# Fitting an antibody Fv to Cas2

A surface that mixes charged, greasy and bare backbone groups poses a chemical problem: a binder must cover the nonpolar parts without stripping water from polar groups it cannot satisfy. This site on the bacterial CRISPR-associated endoribonuclease Cas2 offers such a mixture, spread over helices and loops. All structures here are predicted, and every effect comes from comparing computed interfaces, not from measurement.

Target sequence: MWMLVMFDLPVDTDENRKAANDFRHDLLDFGFERCQYSVYLRFCEGREQADTWTRRVQAVLPPGGKVYCLYFTDKQYEGIVRFERRQRRKKVKNPDQYQLF

Starting antibody Fv: VH: EVQLQESGPSLVKPSQTLSLTCSVTGDSILSNIWSWIRKFPGNKLEYMGYITLKGRTNYHPSLKSRISITRDTSKNQYYLQLNSVTTEDTATYYCASLTLGVWGAGTTVTVSS VL: DIVLTQSPATLSVTPGDSVSLSCRASQSVDSNLHWYQQKSHESPRLLIKYAKKLESGIPSRFSGSGSGTDFTLSINSVETEDFGMYFCQQNKNVFITFGGGTKLEIK

Here is the predicted structure of the unmutated complex.
């Protein structure tokens, strides 16, 4: 199961930028990887782990802006189509089981 | 159910430090972002700042030089410290989680000689 | 800071009346506006989030509308338990601001 966090946080003041930067750093510390600007992705071993990470994301959630948490099956993740500079990219792969520990 | 309760002095002298405690029950303090908010006489509310799971803080610019928000995870508490208070700091102080929409009952602090 | 201006300051009504409370923002907050109720000696209670989404456990006589700078909280057929203070709150920015409030009182 994959968890995606995407957000729209203001960056127009020093304090807003700090909140957005702190949130991005905390997502990285939680093992999320950046897909695109304000889009972060993490593999979860199952629903219980995804719920745990949702609670942890909530615990670092900045007071302003909007944050969405989305959840995908492994099949949905493998089916993601990517374009970069209008070129279709190779399919992503799920982690191997022995690489998760 | 999450409950918050403020505690601390009701009277503080000018130039001294105001110290308040928020006790959280029904959930871990590590499960949310926690805020301090105050209501002045005349019902104006001011958002003071917050602390996160990772201990990160962010403070209102007008308070930044004299505010500190800290926590003690073993007691499930977080704290407000406001230095160099004046009579303009007289207010009802609330701890809150705005993500949950839950507030404490508030504690009234008077700054007076 | 984004200033939220509420009107009227006081609204005196009889139970059964329908009322509307206004909140105006000094700049667009999109839909990042929320409504609270605070009764005497109680904690603030979240009623409406994101302008119009009713919070779980809040009676359906409460509703919210608006976006951008102009917002309305409506109470259809006021009940005796609804008297108290109502305020709006924005979170477009990390430094949340609040309206001055509207007092709903019995006539």

Numbering runs sequentially along each chain. Each candidate is built on the baseline, the best design so far.

## Light-chain N32Y and F95P

Light-chain Asn32 grazes target Gly65 and Lys66, while Phe95 rests against target Glu15. Set against the baseline, the N32Y/F95P candidate is predicted to bind far more weakly.

The model cannot place it reliably. Proline may distort CDR-L3, or tyrosine may crowd the target loop.

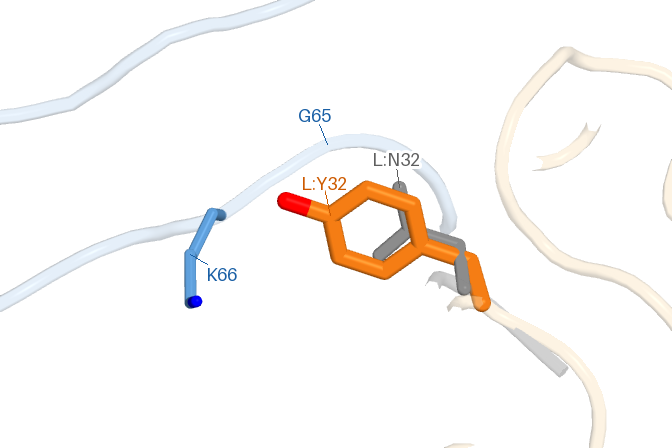
Light-chain N32Y near target Gly65 and Lys66, with the old side chain gray, the new one orange and target residues blue. Dashes in these pictures mark polar contacts in a single prediction; only those that persist from model to model count as bonds in the text.

## Heavy-chain R56G and light-chain N32D

Heavy-chain Arg56 forms salt bridges with target Asp22 and Asp26; light-chain Asn32 only skims the target. R56G with N32D renders the binder much less potent in the prediction.

No dependable complex emerges. Glycine leaves the aspartates without their positive partner, a plausible cause, though N32D may contribute.

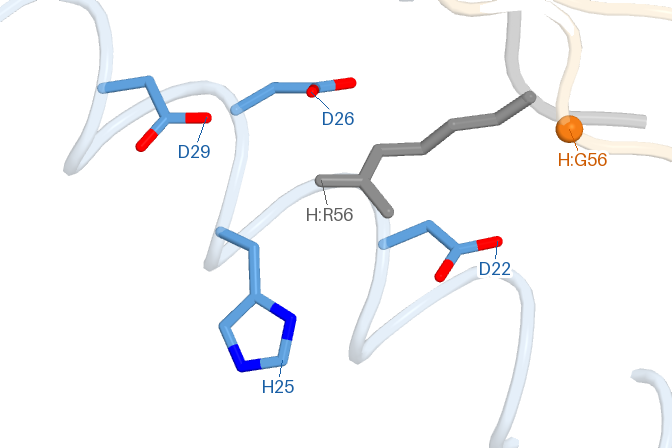
Heavy-chain R56G beside target Asp22, His25, Asp26 and Asp29.

## Heavy-chain L53F and light-chain Y50P

Heavy-chain Leu53 lies against target Ala59 and Val60, with a backbone hydrogen bond to Ala59. Light-chain Tyr50 has no consistent contact. With L53F and Y50P, the binder is expected to grip worse.

Phe53 keeps leucine's contacts, but heavy-chain Asn32 loses its bond to target Gln58, and Ile33 trades target Pro63 for Pro62. Either substitution could have nudged the fit.

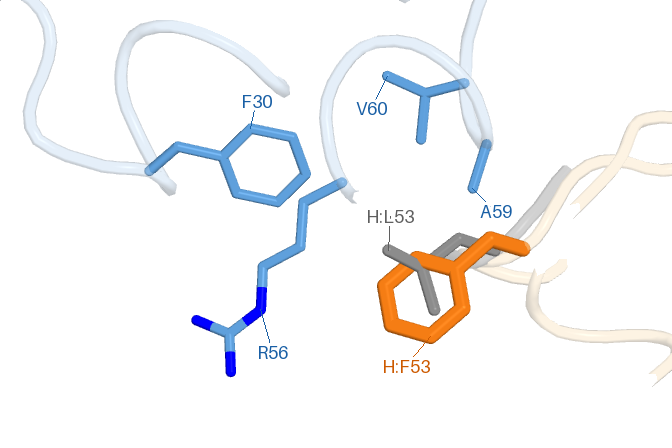
Heavy-chain L53F with target Phe30, Arg56, Ala59 and Val60.

## Heavy-chain I33F and T57S, light-chain K92R

Heavy-chain Ile33 touches target Leu61 and Pro63, and Thr57 hydrogen-bonds to target Lys18 through its backbone. Light-chain Lys92 brushes target Pro10, Gly64 and Gly65. Predicted affinity with I33F, T57S and K92R is compromised.

Ser57 and Arg92 keep the old contacts, and Phe33 adds target Pro62. Light-chain Asn32 gains a bond to target Gly65, but heavy-chain Asn32 loses target Gln58 and light-chain Ile96 loses target Pro63. The larger ring may displace its neighbors.

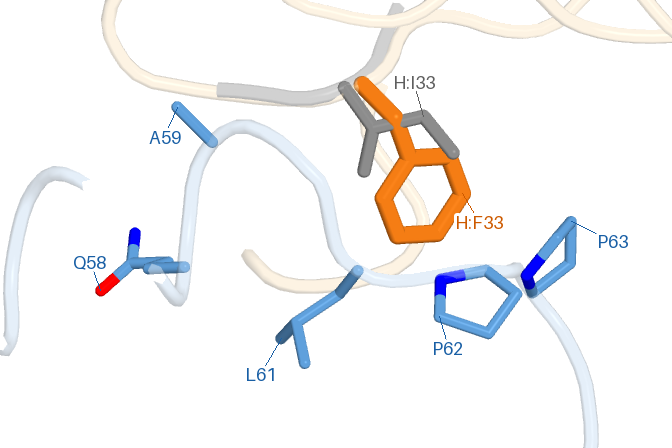
Heavy-chain I33F with target Gln58, Ala59, Leu61, Pro62 and Pro63.

## Heavy-chain T52P, light-chain N32D and Y50R

Heavy-chain Thr52 sits against target Val60, while light-chain Asn32 and Tyr50 make little or no contact. Together, T52P, N32D and Y50R greatly weaken the modelled interaction.

The binding position becomes uncertain. Proline could bend CDR-H2 away from its partners, although N32D has now appeared in both this collapse and an earlier one.

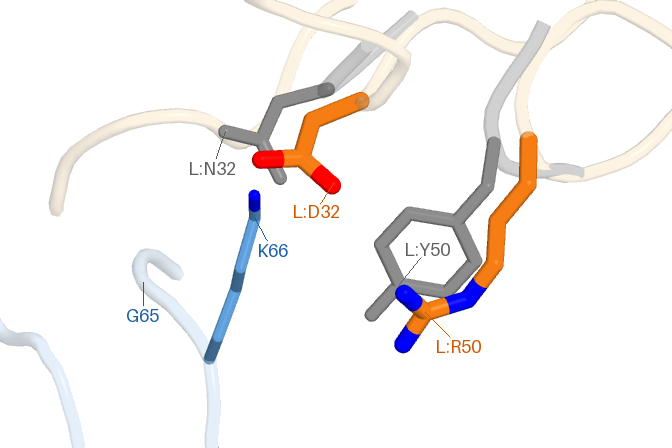
Light-chain Y50R and N32D with target Gly65 and Lys66.

## Heavy-chain K54M and T99R

Heavy-chain Lys54 lies along target Asp26 and pairs with Asp29; heavy-chain Thr99 touches target Gln58. Compared with the baseline, the K54M/T99R candidate shows superior predicted binding, and both substitutions carry forward.

Met54 gives up the salt bridge but reaches target Phe30 and Val60, suggesting that covering this greasy patch repays the lost charge. Arg99 may also help, taking over from heavy-chain Asn32 in hydrogen-bonding to target Gln58. Light-chain Asn91 swaps its bonds to target Pro63 and Gly65 for one to Gly64.

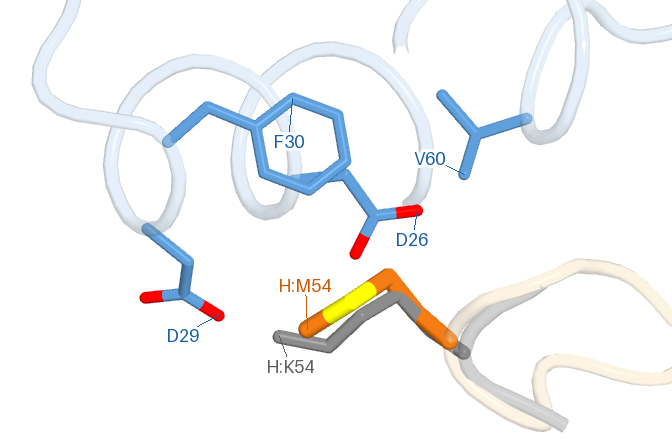
Heavy-chain K54M with target Asp26, Asp29, Phe30 and Val60.

## Heavy-chain T52A and L53P

Heavy-chain Thr52 contacts target Val60. Leu53 now touches target Phe30, Arg56, Ala59 and Val60, keeping its backbone bond to Ala59. T52A with L53P makes the binder less potent, by prediction.

Ala52 loses contact, and Pro53, lacking an amide hydrogen, keeps only packing against Ala59 and Val60. Heavy-chain Ile33 and Met54 also lose nonpolar contacts. Thinner coverage may outweigh a new salt bridge from heavy-chain Arg56 to target Asp29, but neither substitution is tested alone.

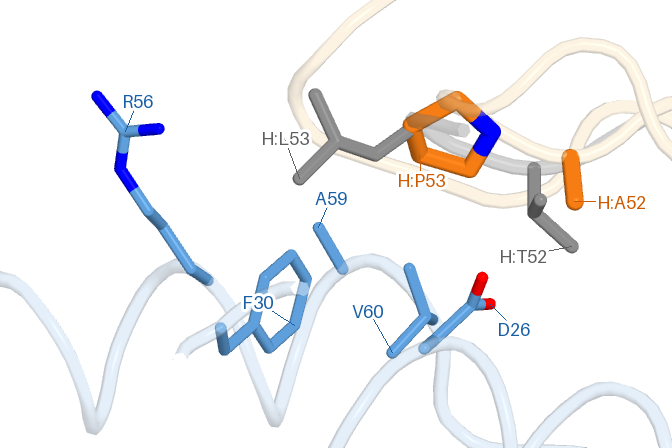
Heavy-chain L53P and T52A with target Asp26, Phe30, Arg56, Ala59 and Val60.

## Heavy-chain N32K and R56E

Heavy-chain Asn32 now just grazes target Ala59, while heavy-chain Arg56 bridges target Asp22 and Asp26. With N32K and R56E, the modelled grip is far worse.

The model settles on no trustworthy arrangement. Glutamate would face a row of negative charges, making repulsion the likeliest explanation.

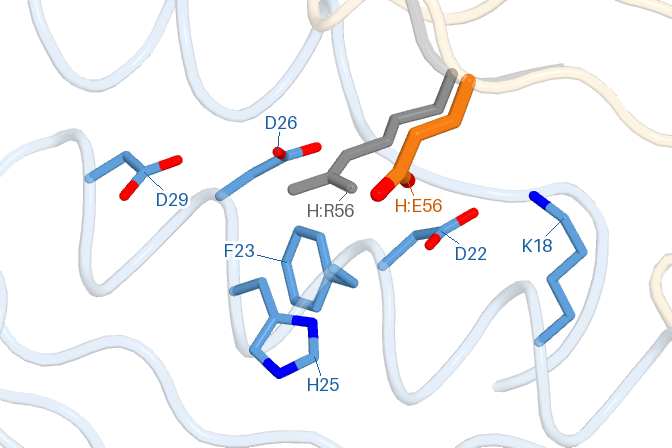
Heavy-chain R56E, laid onto the baseline's pose, with target Lys18, Asp22, Asp26 and Asp29 among the residues drawn.

## Heavy-chain I33E and light-chain F95Y

Heavy-chain Ile33 covers target Val60 and Leu61; light-chain Phe95 no longer holds a consistent contact. For I33E with F95Y, computed affinity is reduced.

Tyr95 hydrogen-bonds to target Thr13 and Glu15, and heavy-chain Arg56 gains target Asp29. However, Glu33 hardly reaches the target, and heavy-chain Thr52 and Leu53 shed contacts. A carboxylate probably suits this nonpolar stretch poorly, which could mask any benefit from tyrosine.

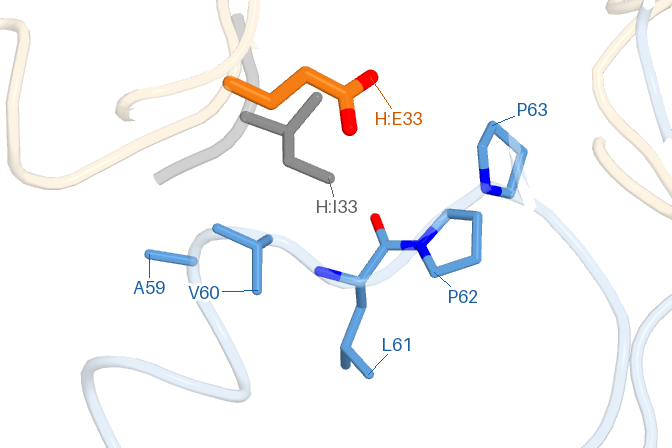
Heavy-chain I33E beside target Ala59, Val60, Leu61, Pro62 and Pro63.

## Heavy-chain Y50D, L53M and N58E

Heavy-chain Tyr50 rests on target Pro63, Leu53 covers the patch around target Val60, and Asn58 bonds to the backbone of target Glu15. Y50D, L53M and N58E sharply weaken the predicted interaction.

No credible placement remains. Asp50 removes a ring from beside the proline, and Glu58 brings like charges together; either could explain the loss.

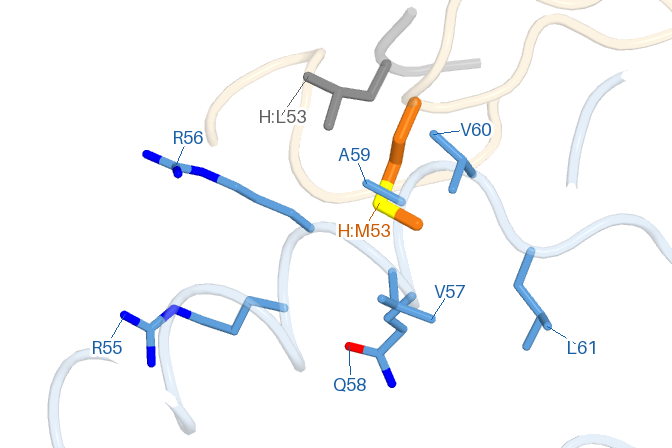
Heavy-chain L53M, laid onto the baseline's pose, beside the target stretch from Arg55 to Leu61.

## Heavy-chain I33F, Y50F and T52N

Heavy-chain Ile33 touches target Val60 and Leu61, Tyr50 meets target Pro63, and Thr52 meets Val60. Set against the baseline, the I33F/Y50F/T52N candidate is far inferior in computed binding.

Phe33 trades Val60 for Pro63, Phe50 keeps its contact, and Asn52 adds a bond to target Asp26. Heavy-chain Arg56 gains target Asp29, while Met54 leaves Val60. These modest shifts do not explain so large a drop.

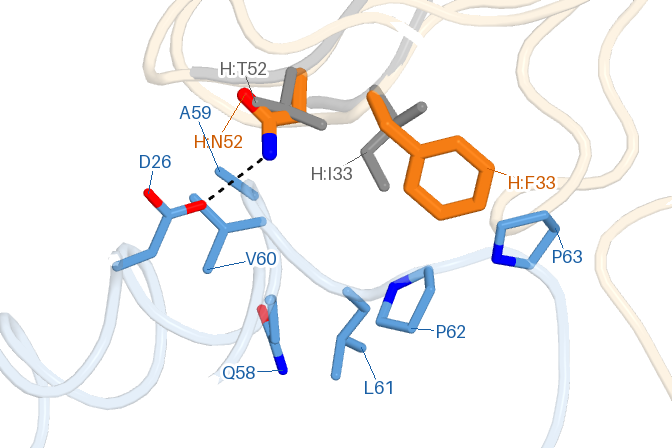
Heavy-chain I33F and T52N with target Asp26 and the stretch from Gln58 to Pro63.

## Heavy-chain R99G, light-chain K53Y and F95N

Heavy-chain Arg99 hydrogen-bonds to target Gln58, while light-chain Lys53 and Phe95 have no lasting contacts. R99G, K53Y and F95N render the binder more potent in the prediction, and all three enter the baseline.

Asn95 hydrogen-bonds to target Thr13, Glu15 and Asn16. A small amide that both donates and accepts bonds suits this polar corner and may drive the gain, though it is not isolated. Gly99 and Tyr53 make no consistent contact, so the Gln58 bond appears dispensable. Heavy-chain Leu53 loses target Phe30.

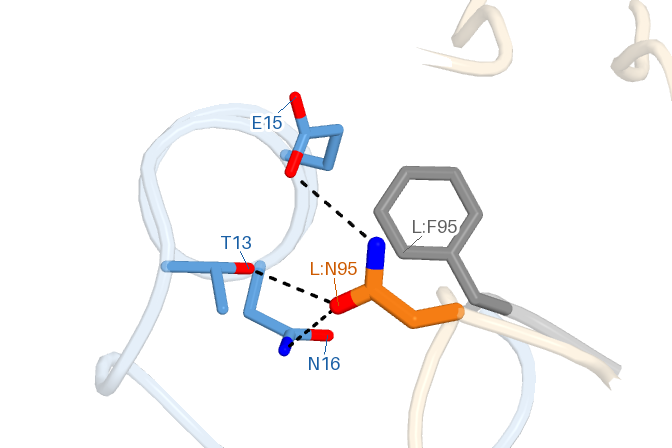
Light-chain F95N with target Thr13, Glu15 and Asn16.

## Heavy-chain N32Y and T52I

Heavy-chain Asn32 skims target Ala59, and Thr52 leans on target Val60. With N32Y and T52I, the binder is expected to grip much worse.

The predicted placement is unreliable. Tyrosine may crowd the site, or CDR-H2 may depend on threonine's particular size and hydroxyl, since smaller, larger and rigid replacements have all accompanied losses.

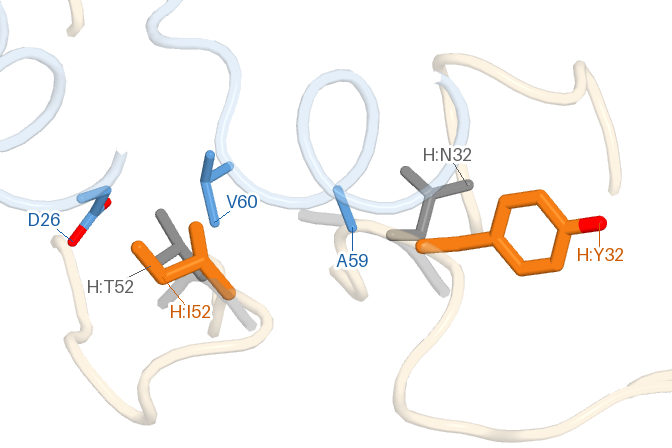
Heavy-chain T52I and N32Y with target Asp26, Ala59 and Val60.

## Heavy-chain L53K and R56L, light-chain N93G

Heavy-chain Leu53 touches target Arg56, Ala59 and Val60, and the heavy chain's own Arg56 pairs with target Asp22 and Asp26. Light-chain Asn93 meets target Pro10 and Asn16. Predicted affinity with L53K, R56L and N93G is severely compromised.

No convincing complex forms. Charge arrives at a largely nonpolar patch and leaves the acidic one, probably a mismatch twice over; Gly93 may also loosen its loop.

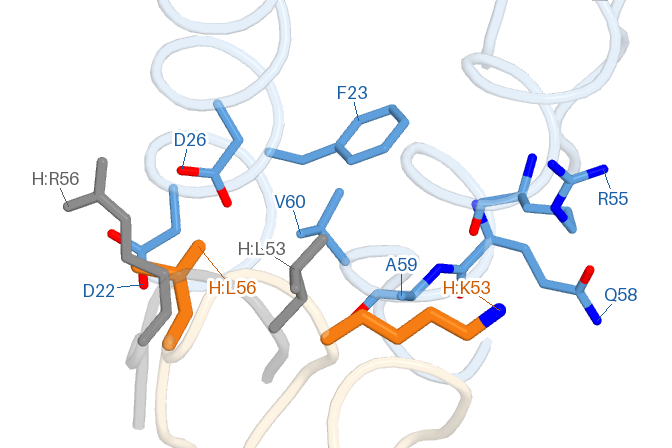
Heavy-chain L53K and R56L, laid onto the baseline's pose, with target Asp22, Asp26, Ala59 and Val60 among the residues drawn.

## Heavy-chain R56I and light-chain N95P

Heavy-chain Arg56 holds target Asp22 and Asp26, while light-chain Asn95 bonds to target Thr13, Glu15 and Asn16. R56I with N95P greatly weakens the computed interaction.

The model cannot dock this candidate with any certainty. Neither new side chain can form hydrogen bonds, so both polar anchors are presumably lost.

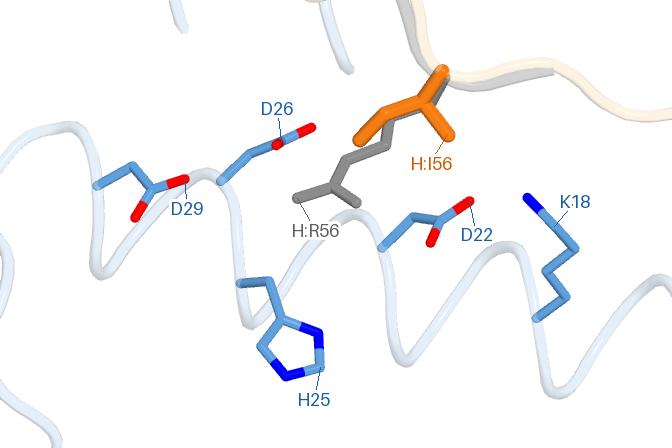
Heavy-chain R56I, laid onto the baseline's pose, with target Lys18, Asp22, His25, Asp26 and Asp29.

## Heavy-chain L53P and light-chain N91L

Heavy-chain Leu53 touches target Arg56, Ala59 and Val60, with a backbone bond to Ala59. Light-chain Asn91 makes a backbone bond to target Gly64. Against the baseline, the L53P/N91L candidate has superior predicted binding, and both substitutions are kept.

Pro53 still meets Ala59 and Val60, and Leu91 settles against target Pro63. Both backbone bonds disappear, as do contacts from heavy-chain Ile33, Thr52 and Met54. Leucine against a proline ring may supply the gain. L53P earlier accompanied a loss alongside T52A, so it seems tolerated in some settings, without being clearly helpful.

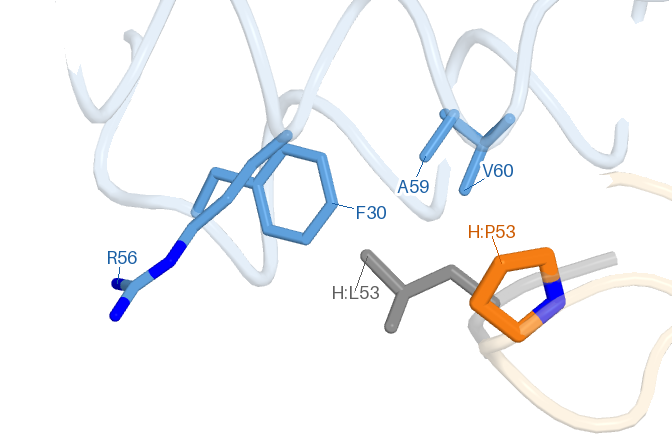
Heavy-chain L53P with target Phe30, Arg56, Ala59 and Val60.

## Heavy-chain I33T and R56L, light-chain N95P

Heavy-chain Ile33 touches target Val60, and heavy-chain Arg56 now lies along target Asp22 while bridging Asp26 and Asp29. Light-chain Asn95 retains its polar network. I33T, R56L and N95P leave the binder far less potent in the model.

The binding geometry is unresolved, probably because both polar anchors go again. Any effect of Thr33 is hidden.

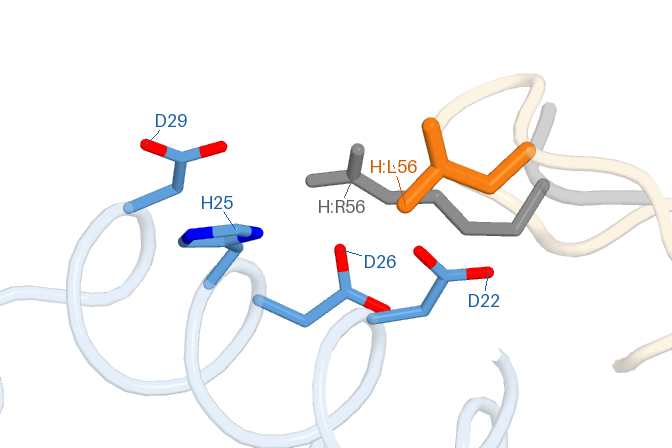
Heavy-chain R56L with target Asp22, His25, Asp26 and Asp29.

## Heavy-chain Y59F and light-chain N93I

Heavy-chain Tyr59 brushes target Glu15, and light-chain Asn93 lies against target Pro10 and Asn16. With Y59F and N93I, the predicted grip is much worse.

Phe59 still grazes Glu15, while Ile93 keeps only Pro10. Light-chain Val94 loses Glu15, and Asn95 loses its bonds to Thr13 and Glu15. This suggests that Asn93 helps position CDR-L3, although the missing tyrosine hydroxyl could also matter.

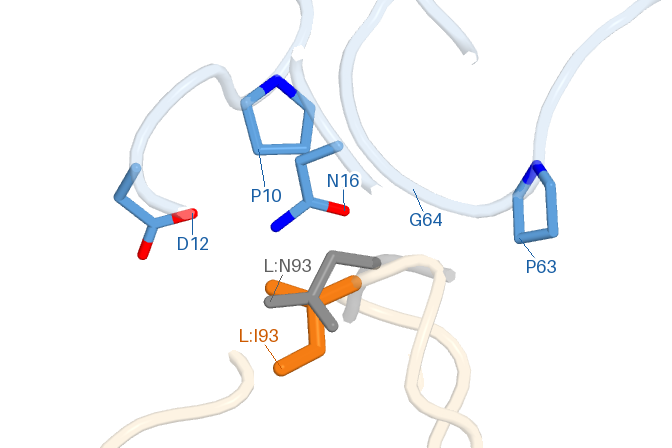
Light-chain N93I with target Pro10, Asp12, Asn16, Pro63 and Gly64.

## What this target wants from a binder

The best design is the L53P/N91L candidate, with a confidently modelled interface and far better predicted binding than the start. Overall it carries heavy-chain L53P, K54M and T99G, plus light-chain K53Y, N91L and F95N.

Final sequence: VH: EVQLQESGPSLVKPSQTLSLTCSVTGDSILSNIWSWIRKFPGNKLEYMGYITPMGRTNYHPSLKSRISITRDTSKNQYYLQLNSVTTEDTATYYCASLGLGVWGAGTTVTVSS VL: DIVLTQSPATLSVTPGDSVSLSCRASQSVDSNLHWYQQKSHESPRLLIKYAKYLESGIPSRFSGSGSGTDFTLSINSVETEDFGMYFCQQLKNVNITFGGGTKLEIK

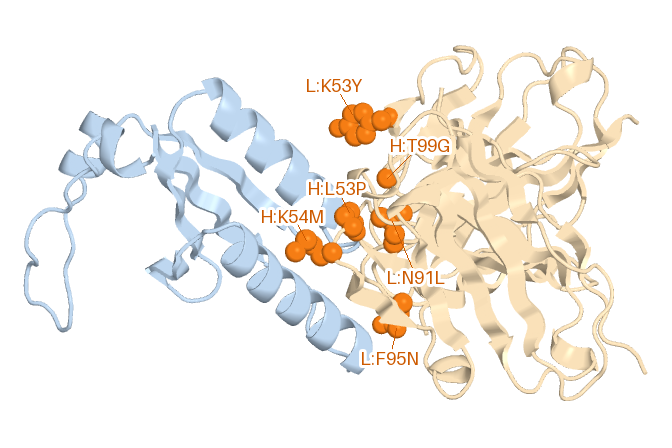
The final complex, with the target pale blue, the binder pale orange and side chains that differ from the start as orange spheres.

The predictions favor a positive charge facing target Asp22, Asp26 and Asp29, supplied by heavy-chain Arg56. Every candidate replacing it loses a reliable pose, though each carries other substitutions too.

They favor nonpolar, non-aromatic side chains over target Phe30, Ala59, Val60 and Pro63: heavy-chain Ile33, Pro53 and Met54, and light-chain Leu91, with heavy-chain Thr52 left in place.

Around target Thr13, Glu15, Asn16 and Lys18, they favor neutral hydrogen-bonding groups: light-chain Asn95, heavy-chain Asn58, and the backbones of light-chain Val94 and heavy-chain Thr57, with light-chain Asn93 alongside.

Because substitutions come in groups, the warnings are inferences. The predictions argue against acidic groups facing the target's carboxylates, charges or bulky rings at heavy-chain positions 33 and 53, proline at light-chain position 95, and replacing light-chain Asn93.